Designing a minibinder against an alpha-soluble NSF attachment protein-like target

The site on this alpha-soluble NSF attachment protein-like target, from Pancrustacea, posed a problem of mixed chemistry. Its helices and adjoining loops placed greasy side chains among charged and polar ones, so a binder had to cover the former without stranding the latter away from water. All structures and binding effects described here were computed, and none was measured.

The target sequence was: MADNEQKARQLVAEAEKKISSSSKGFFSQFTGGNKTDEAIDLYVRAGNLFKLGKKWNDGGNAFLQAGTLHLKNNNKHDAGLCFVDAANCYKKSNPAEAIKAIERAVEIHTDMGRFIMVAKHHENIAEIYEKELEDQEKAIDHYQHAADCYAGEENKSSANKCLIKIANYSALTDHLDKAIKLYEQLGEISPFT

The starting 90-residue minibinder was: GEEDDEEEEEEINKEIVVVILILIAREINKRLMSKEERKKFNKKFEKYMEEGKLKEAAEYLEEAYKKYGINDPAAKRLLKILKKFVKMLQ

Predicted complex (target, then binder):
């Protein structure tokens, strides 16, 4: 574990050195993409090593840097995936930062029309509100967004799982009429018929 | 596989039934005027829930709803829904 952390910090330092030298050179416009790709690789490797060393915030920061560099490279899909990796690291130590990172992925993948991925991102945010922050009303909001995305993509099974979560938490947050309507809906369109 | 999906659906159906049972019990509690009636009702309901007797808990709630003359539209709708989901339990 100490070996993993020290190696990860060396990789981060090397990545930052590559970015600093790239931005200073006269030819940075011609070679910056290659050095940026190398820095991304270093940050991703560092993030993975920080995870193995249980340095959750440091891992989150490394993946966040990799995602930001992917945006600069116009690699929007990969940027979104890196922000999810950052969120997974932050989830254990800093749930607010985890949500912020996933929200960046939501924006990117919404703009790309990747709505199954957007649905999964909203589910992840809802789970963080549910499990780490115990904010059931915000969890409901994000489960609703996920359900809408799954339904629009005709993924009824995943949409129904989200509706069950909404129904249960609506009941717990004193929104009984909403919960009853959802349970009635689920009983009529259940895959068991 | 398919067995994993069936186990997941059974656990989901159990979760729904448990939540609905708790909701109906809360609505019945709101209507019970006597502290002794609440204590007796809660003790028996909790025993069914602790023993995992979800179908028996559902029957008890329906009996209590009728016995105590409860006229609550939300509890009535929840009892109807409960019967559908309890039927899906195996």
């Amino acid at each position: 574990m100490a070996d993993n952390e020290q190696k990860a910090r060396q990789l981060v330092a090397e990545a930052e050195k590559k970015i600093s030298s790239s931005s200073k050179g006269f030819f940075s416009q011609f070679t910056g993409g290659n050095k940026t790709d190398e820095a991304i690789d270093l940050y991703v490797r560092a993030g993975n090593l920080f995870k193995l060393g249980k340095k959750w915030n440091d891992g989150g920061n490394a993946f966040l840097q990799a995602g930001t560099l992917h945006l600069k490279n116009n690699n929007k899909h990969d940027a979104g995936l890196c922000f999810v990796d950052a969120a997974n690291c932050y989830k254990k130590s800093n749930p607010a930062e985890a949500i912020k990172a996933i929200e960046r992925a939501v924006e990117i993948h919404t703009d790309m029309g990747r709505f199954i991925m957007v649905a999964k991102h909203h589910e992840n945010i809802a789970e963080i509100y549910e499990k780490e922050l115990e904010d059931q009303e915000k969890a409901i909001d994000h489960y609703q967004h996920a359900a809408d995305c799954y339904a629009g993509e005709e993924n009824k099974s995943s949409a129904n799982k989200c509706l069950i979560k909404i129904a249960n938490y609506s009941a717990l947050t004193d929104h009984l009429d909403k919960a009853i309507k959802l349970y009635e809906q689920l009983g009529e369109i259940s895959p068991f018929t | 596989g398919e067995e994993d999906d069936e186990e997941e659906e059974e656990e989901i159906n159990k979760e729904i039934v448990v939540v609905i049972l708790i909701l109906i019990a809360r609505e019945i509690n709101k209507r019970l005027m006597s502290k002794e009636e609440r204590k007796k009702f809660n003790k028996k309901f909790e025993k069914y829930m602790e023993e995992g007797k979800l179908k028996e808990a559902a029957e008890y709630l329906e009996e209590a709803y009728k016995k105590y003359g409860i006229n609550d539209p939300a509890a009535k709708r929840l009892l109807k829904i409960l019967k559908k989901f309890v039927k899906m339990l195996q």

Below, residues numbered up to 90 belong to the binder, and those above 150 to the target. The starting design used two helices. From helix 1, Ile12, Ile16, Val19, Ile20 and Leu23 lay along the target's Ile164, Asn168, Ala171, Leu176 and Tyr183. From helix 4, Arg77, Leu78, Ile81 and Phe85 covered the stretch from Ile180 to Gly187. Each round mutated the current lead, initially this design.

Round 1 modeled N13D, I20G and I81F, which appeared to impair binding severely. The variant could not be placed reliably on the target. Asn13 had made no lasting contact, whereas Ile20 and Ile81 had both rested against Tyr183. Glycine removes a side chain and destabilizes helices, and phenylalanine needs more room than isoleucine, so either could have disturbed that patch. The mutations were dropped.

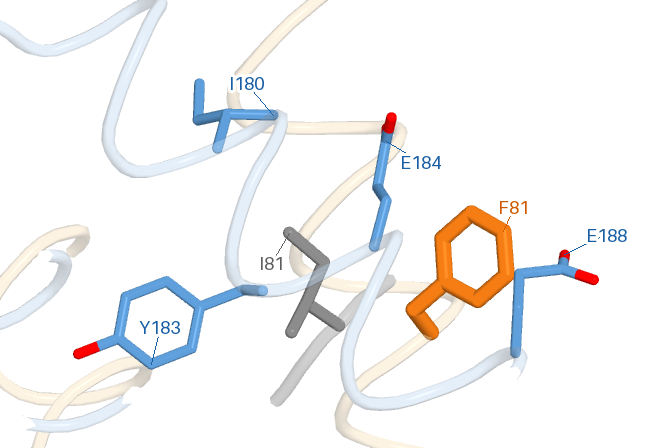
I81F near the target's Ile180, Tyr183, Glu184 and Glu188, with the old side chain gray, the new one orange and target residues blue. Here and below, any dashes link polar atoms that lie close in one sampled model; the text goes by what most predictions agree on, which may be fewer bonds.

With R26K, E27Q and A75V in round 2, the binder was predicted to grip the target better. Arg26 had only grazed Leu172, but Lys26 formed a salt bridge with Asp174, as did the unchanged Lys30. Gln27 settled against Leu176, which Glu27 had hardly reached, and position 75 stayed out of contact. Removing a negative charge near Asp174 plausibly helped, although Glu15 lost its hydrogen bond to Asn168 and Arg77 its salt bridge to Asp177. This variant became the current lead.

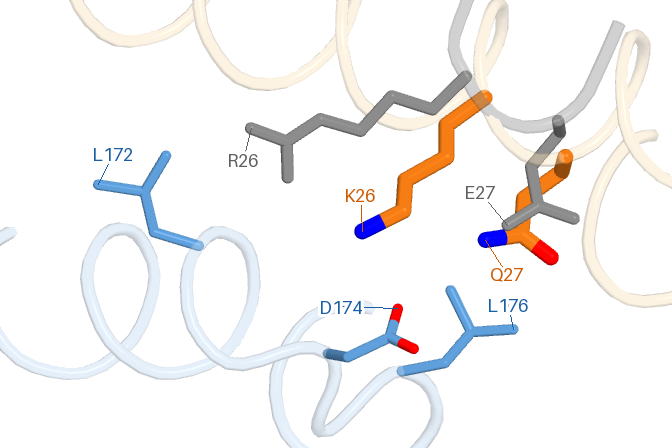
E27Q and R26K beside the target's Leu172, Asp174 and Leu176.

In round 3, the computed effect of I16V and R77A was reduced engagement relative to the current lead. Val16 still touched Ile164 and Tyr183. Alanine, however, could replace neither Arg77's salt bridge to Glu184 nor the contact of its long stem with Ile180, which made R77A the likelier cause. Neither was kept.

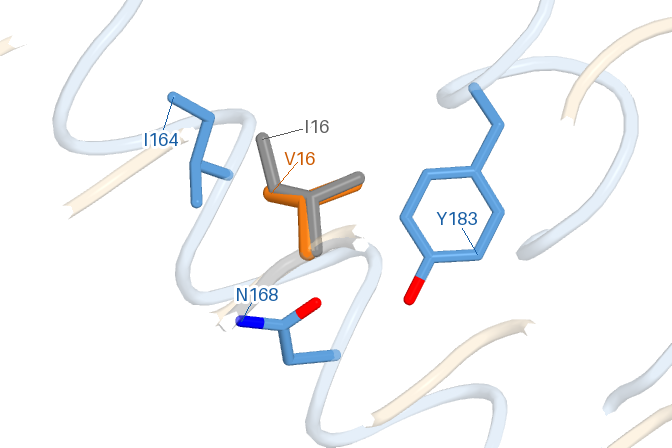
I16V with the target's Ile164, Asn168 and Tyr183.

Round 4 brought L23A and K84V, and the prediction was a better binder. Lys84 had merely brushed Gly187 and Glu188, while Val84 found a hydrophobic partner in Ile189. Ala23 kept contact with Ala171 but gave up Leu176, which Leu78 now reached. Val19 also gained Leu172, and Gln27 a hydrogen bond to Asp174. The smaller residue at 23 may have let the helices seat more closely, though the credit could not be divided. The current lead took both mutations.

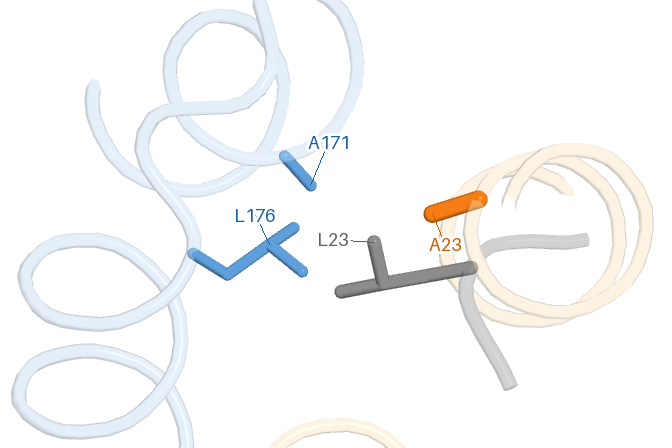
L23A next to the target's Ala171 and Leu176.

Under V19I and K80R in round 5, the modeled interface became neither stronger nor weaker. Ile19 met Asn168 and Leu172 just as valine had. Arg80 preserved Lys80's hydrogen bond to Thr193, added one to the Ser190 backbone and leaned on Ile189. Contacts with a chain end, which is often mobile, may be worth little. The current lead stood.

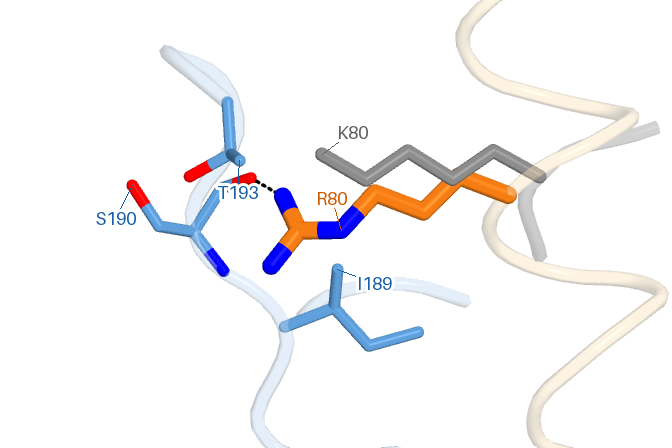
K80R with the target's Ile189, Ser190 and Thr193.

Round 6 modeled K80E and M88K, which appeared to leave binding unaffected. Glu80 lost the hydrogen bond and most contact with Thr193, while Lys88, like methionine, only skimmed Gly187. That even a charge reversal was tolerated suggested position 80 carried little load. The pair was not adopted.

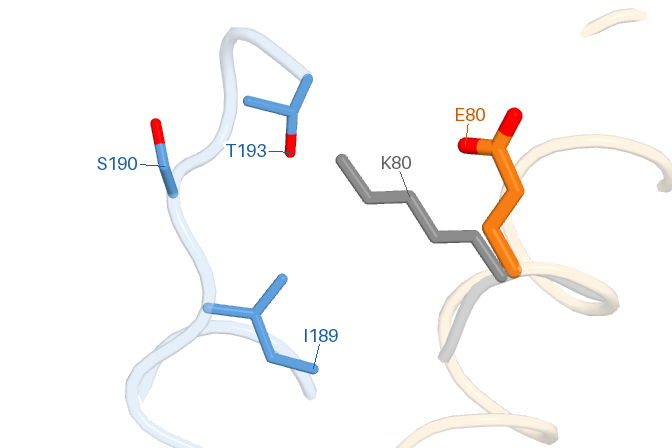
K80E with the target's Ile189, Ser190 and Thr193.

With E8Q and E15N in round 7, the predicted grip was about the same. Neutral Gln8 gave up Glu8's salt bridge to Lys161, while Asn15 hydrogen-bonded to Asn168, which Glu15 had scarcely touched. The changes might have canceled, or both might have been minor, since water competes for exposed polar groups. Neither was carried forward.

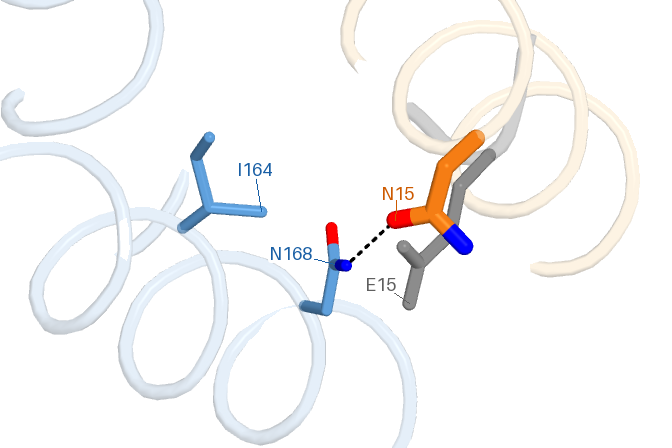
E15N near the target's Ile164 and Asn168.

In round 8, R77V and I81Y lowered predicted engagement. Val77 retained Ile180 but could not form the salt bridge to Glu184. Tyr81 hydrogen-bonded to Glu184 and still touched Ile189, but lost isoleucine's contacts with Ile180 and Tyr183. Val84 also left Ile189, and Phe85 left Leu186 and Gly187, as though the bulky ring had pushed that end of helix 4 away. Both mutations were discarded.

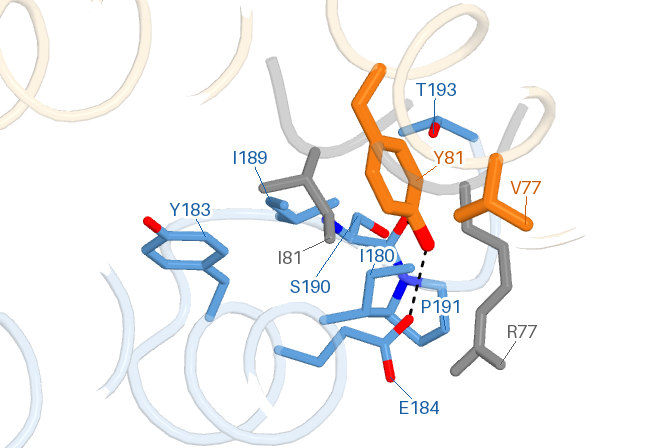
I81Y and R77V among the target's Ile180, Tyr183, Glu184, Ile189, Ser190, Pro191 and Thr193.

Round 9 paired E8W with I16V, probably a neutral change by the computation. Trp8 lay against Lys161 in place of the salt bridge, and Val16 held Tyr183 while losing Ile164. This apparent tolerance of valine strengthened the suspicion that R77A had caused the decline in round 3. The current lead was unchanged.

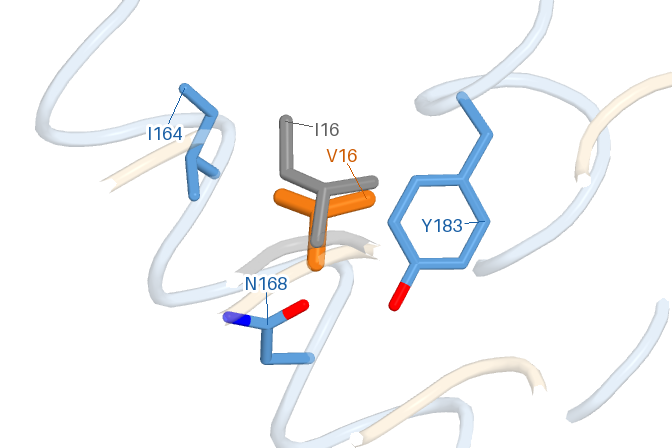
I16V with the target's Ile164, Asn168 and Tyr183.

Under I20Y, K26I and R77K in round 10, the interface was expected to become far weaker. No dependable binding arrangement emerged, so only the old contacts offered clues. Tyrosine might have crowded Tyr183 where Ile20 had fitted, and lysine might not have reproduced arginine's hold on Ile180 and Glu184. Lys26 had by then been making only slight contact, with Leu172. All three were rejected.

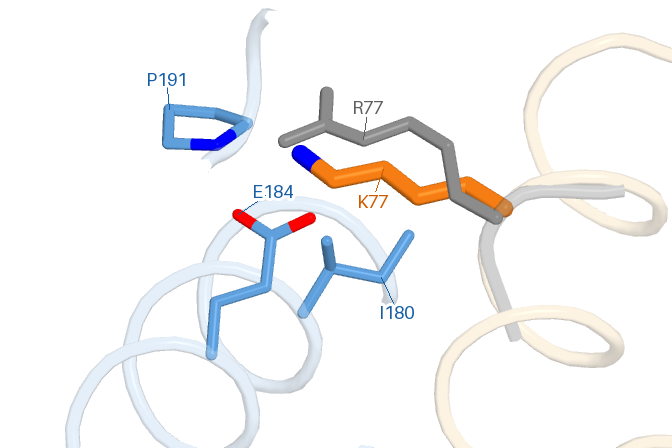
R77K, with the variant laid onto the earlier design's pose, beside the target's Ile180, Glu184 and Pro191.

Round 11 modeled E15S and L78S, which appeared to impair binding greatly. The variant's position on the target was uncertain. Glu15 had been marginal at Asn168, but Leu78 had covered Leu176 and Ile180. A small polar serine would leave those greasy side chains poorly covered, making L78S the stronger suspect. Neither was retained.

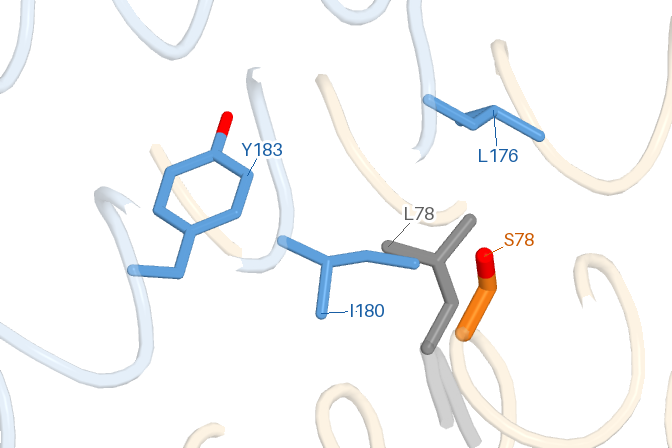
L78S facing the target's Leu176, Ile180 and Tyr183.

With A74K and K80E in round 12, the binder was predicted to hold on about as well as the current lead. Lys74 kept alanine's contact with Leu176, reached Ile180 and formed a salt bridge with Asp177, while Glu80 again largely let go of Thr193. The cost of ordering a flexible lysine and stripping its water may have offset the new contacts. The pair was set aside.

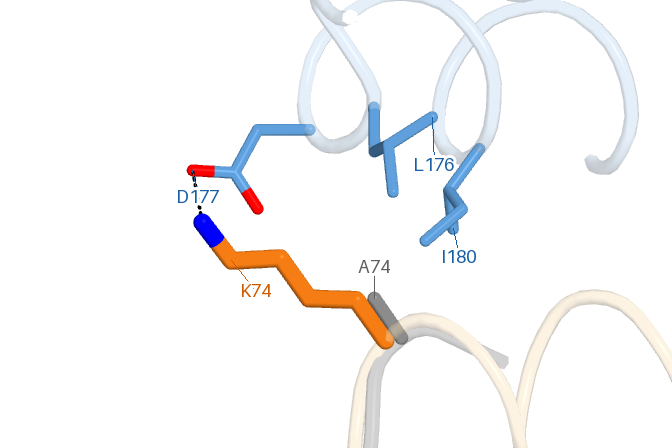
A74K with the target's Leu176, Asp177 and Ile180.

In round 13, A23K and I81V gave reduced engagement in the model. Lys23 hydrogen-bonded to the Ala171 backbone, reached Leu176 and paired with Asp174. However, Gln27 and Lys30 lost their bonds to Asp174, and Val19 lost Leu172, so lysine seemed to displace existing contacts. The shorter Val81 also no longer reached Ile180. Either mutation could have been responsible, and neither was kept.

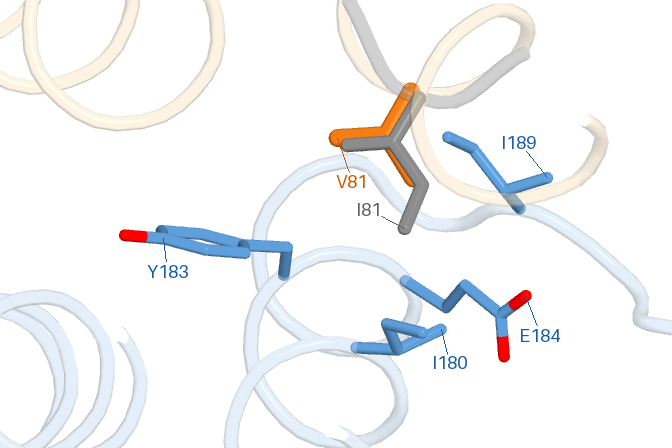
I81V among the target's Ile180, Tyr183, Glu184 and Ile189.

Round 14 introduced E8D and E15S, with a probably neutral effect on predicted binding. The shorter Asp8 lost the salt bridge to Lys161, and Ser15 hydrogen-bonded to Asn168. Serine's acceptability here pointed further toward L78S as the trouble in round 11. The current lead stayed in place.

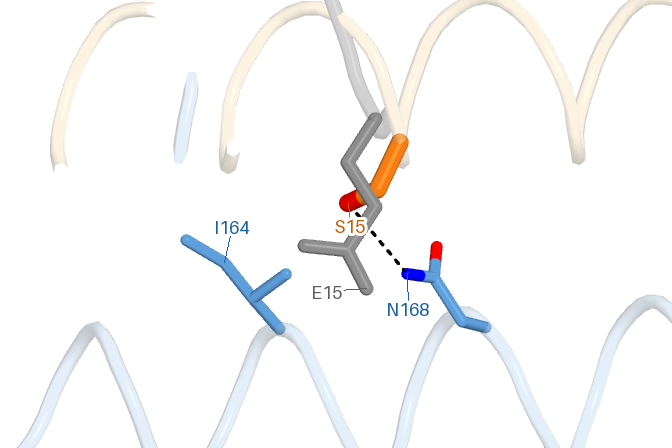
E15S near the target's Ile164 and Asn168.

Under I12N and Q27F in round 15, the modeled interface became stronger. Asn12 lay against Ile164 as isoleucine had. Phe27 remained on Leu176 but could not keep glutamine's hydrogen bond to Asp174, and Lys30's salt bridge there vanished too. Elsewhere, Arg77 gained a hydrogen bond to the Thr193 backbone and Phe85 reached Tyr183. An aromatic ring may have covered Leu176 well enough to outweigh the polar losses, but the contacts did not reveal what Asn12 contributed. Both mutations entered the current lead.

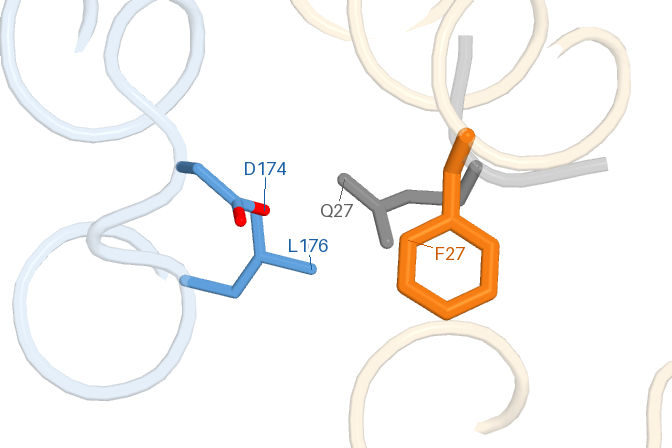
Q27F beside the target's Asp174 and Leu176.

Round 16 modeled I16L and L78I, which appeared to impair binding sharply, leaving no trustworthy placement on the target. Ile16 had spanned Ile164 and Tyr183, and Leu78 had touched Leu176, Ile180 and Tyr183. Leucine and isoleucine have the same size but branch at different carbons, so shape probably mattered at one or both positions. The mutations were dropped.

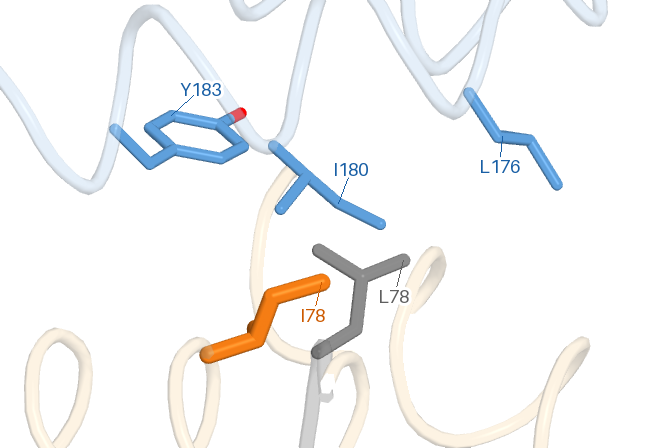
L78I facing the target's Leu176, Ile180 and Tyr183.

The best design overall was that of round 15, which had a confidently modeled interface and was predicted to bind far better than the start. It carried I12N, L23A, R26K, E27F (by way of glutamine), A75V and K84V.

Its sequence was: GEEDDEEEEEENNKEIVVVILIAIAKFINKRLMSKEERKKFNKKFEKYMEEGKLKEAAEYLEEAYKKYGINDPAVKRLLKILKVFVKMLQ

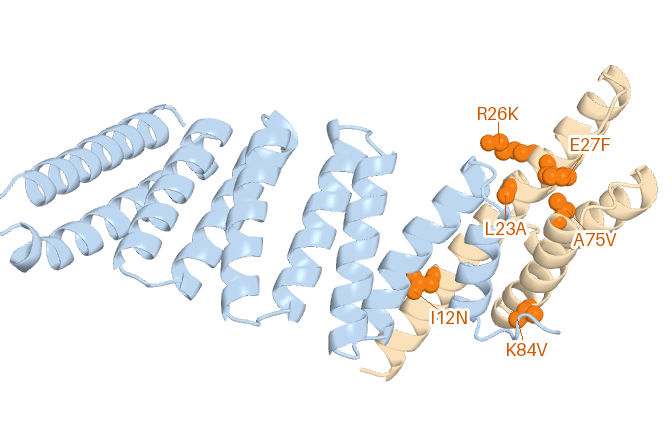
The whole final complex, with the target pale blue, the binder pale orange and side chains that differ from the start as orange spheres.

The predictions favored a well-fitted hydrophobic core over the target's Leu176, Ile180 and Tyr183. The binder supplied it through Ile16 (where valine was also tolerated), Ile20, Leu78 and Ile81, with Phe85 alongside and Arg77 lying across Ile180 to pair with Glu184. Around this core, they favored a small residue at 23 against Ala171, phenylalanine at 27 against Leu176 and valine at 84 against Ile189, although each arrived with another mutation.

Positions 8, 15, 80 and 88 accepted varied side chains, and extra polar contacts at the rim seldom brought a predicted gain. What the predictions advised against was changing the size or branching of residues 20, 78 and 81, replacing Arg77, or putting a long side chain at 23. Every variant that did so fared worse, though always with other mutations present.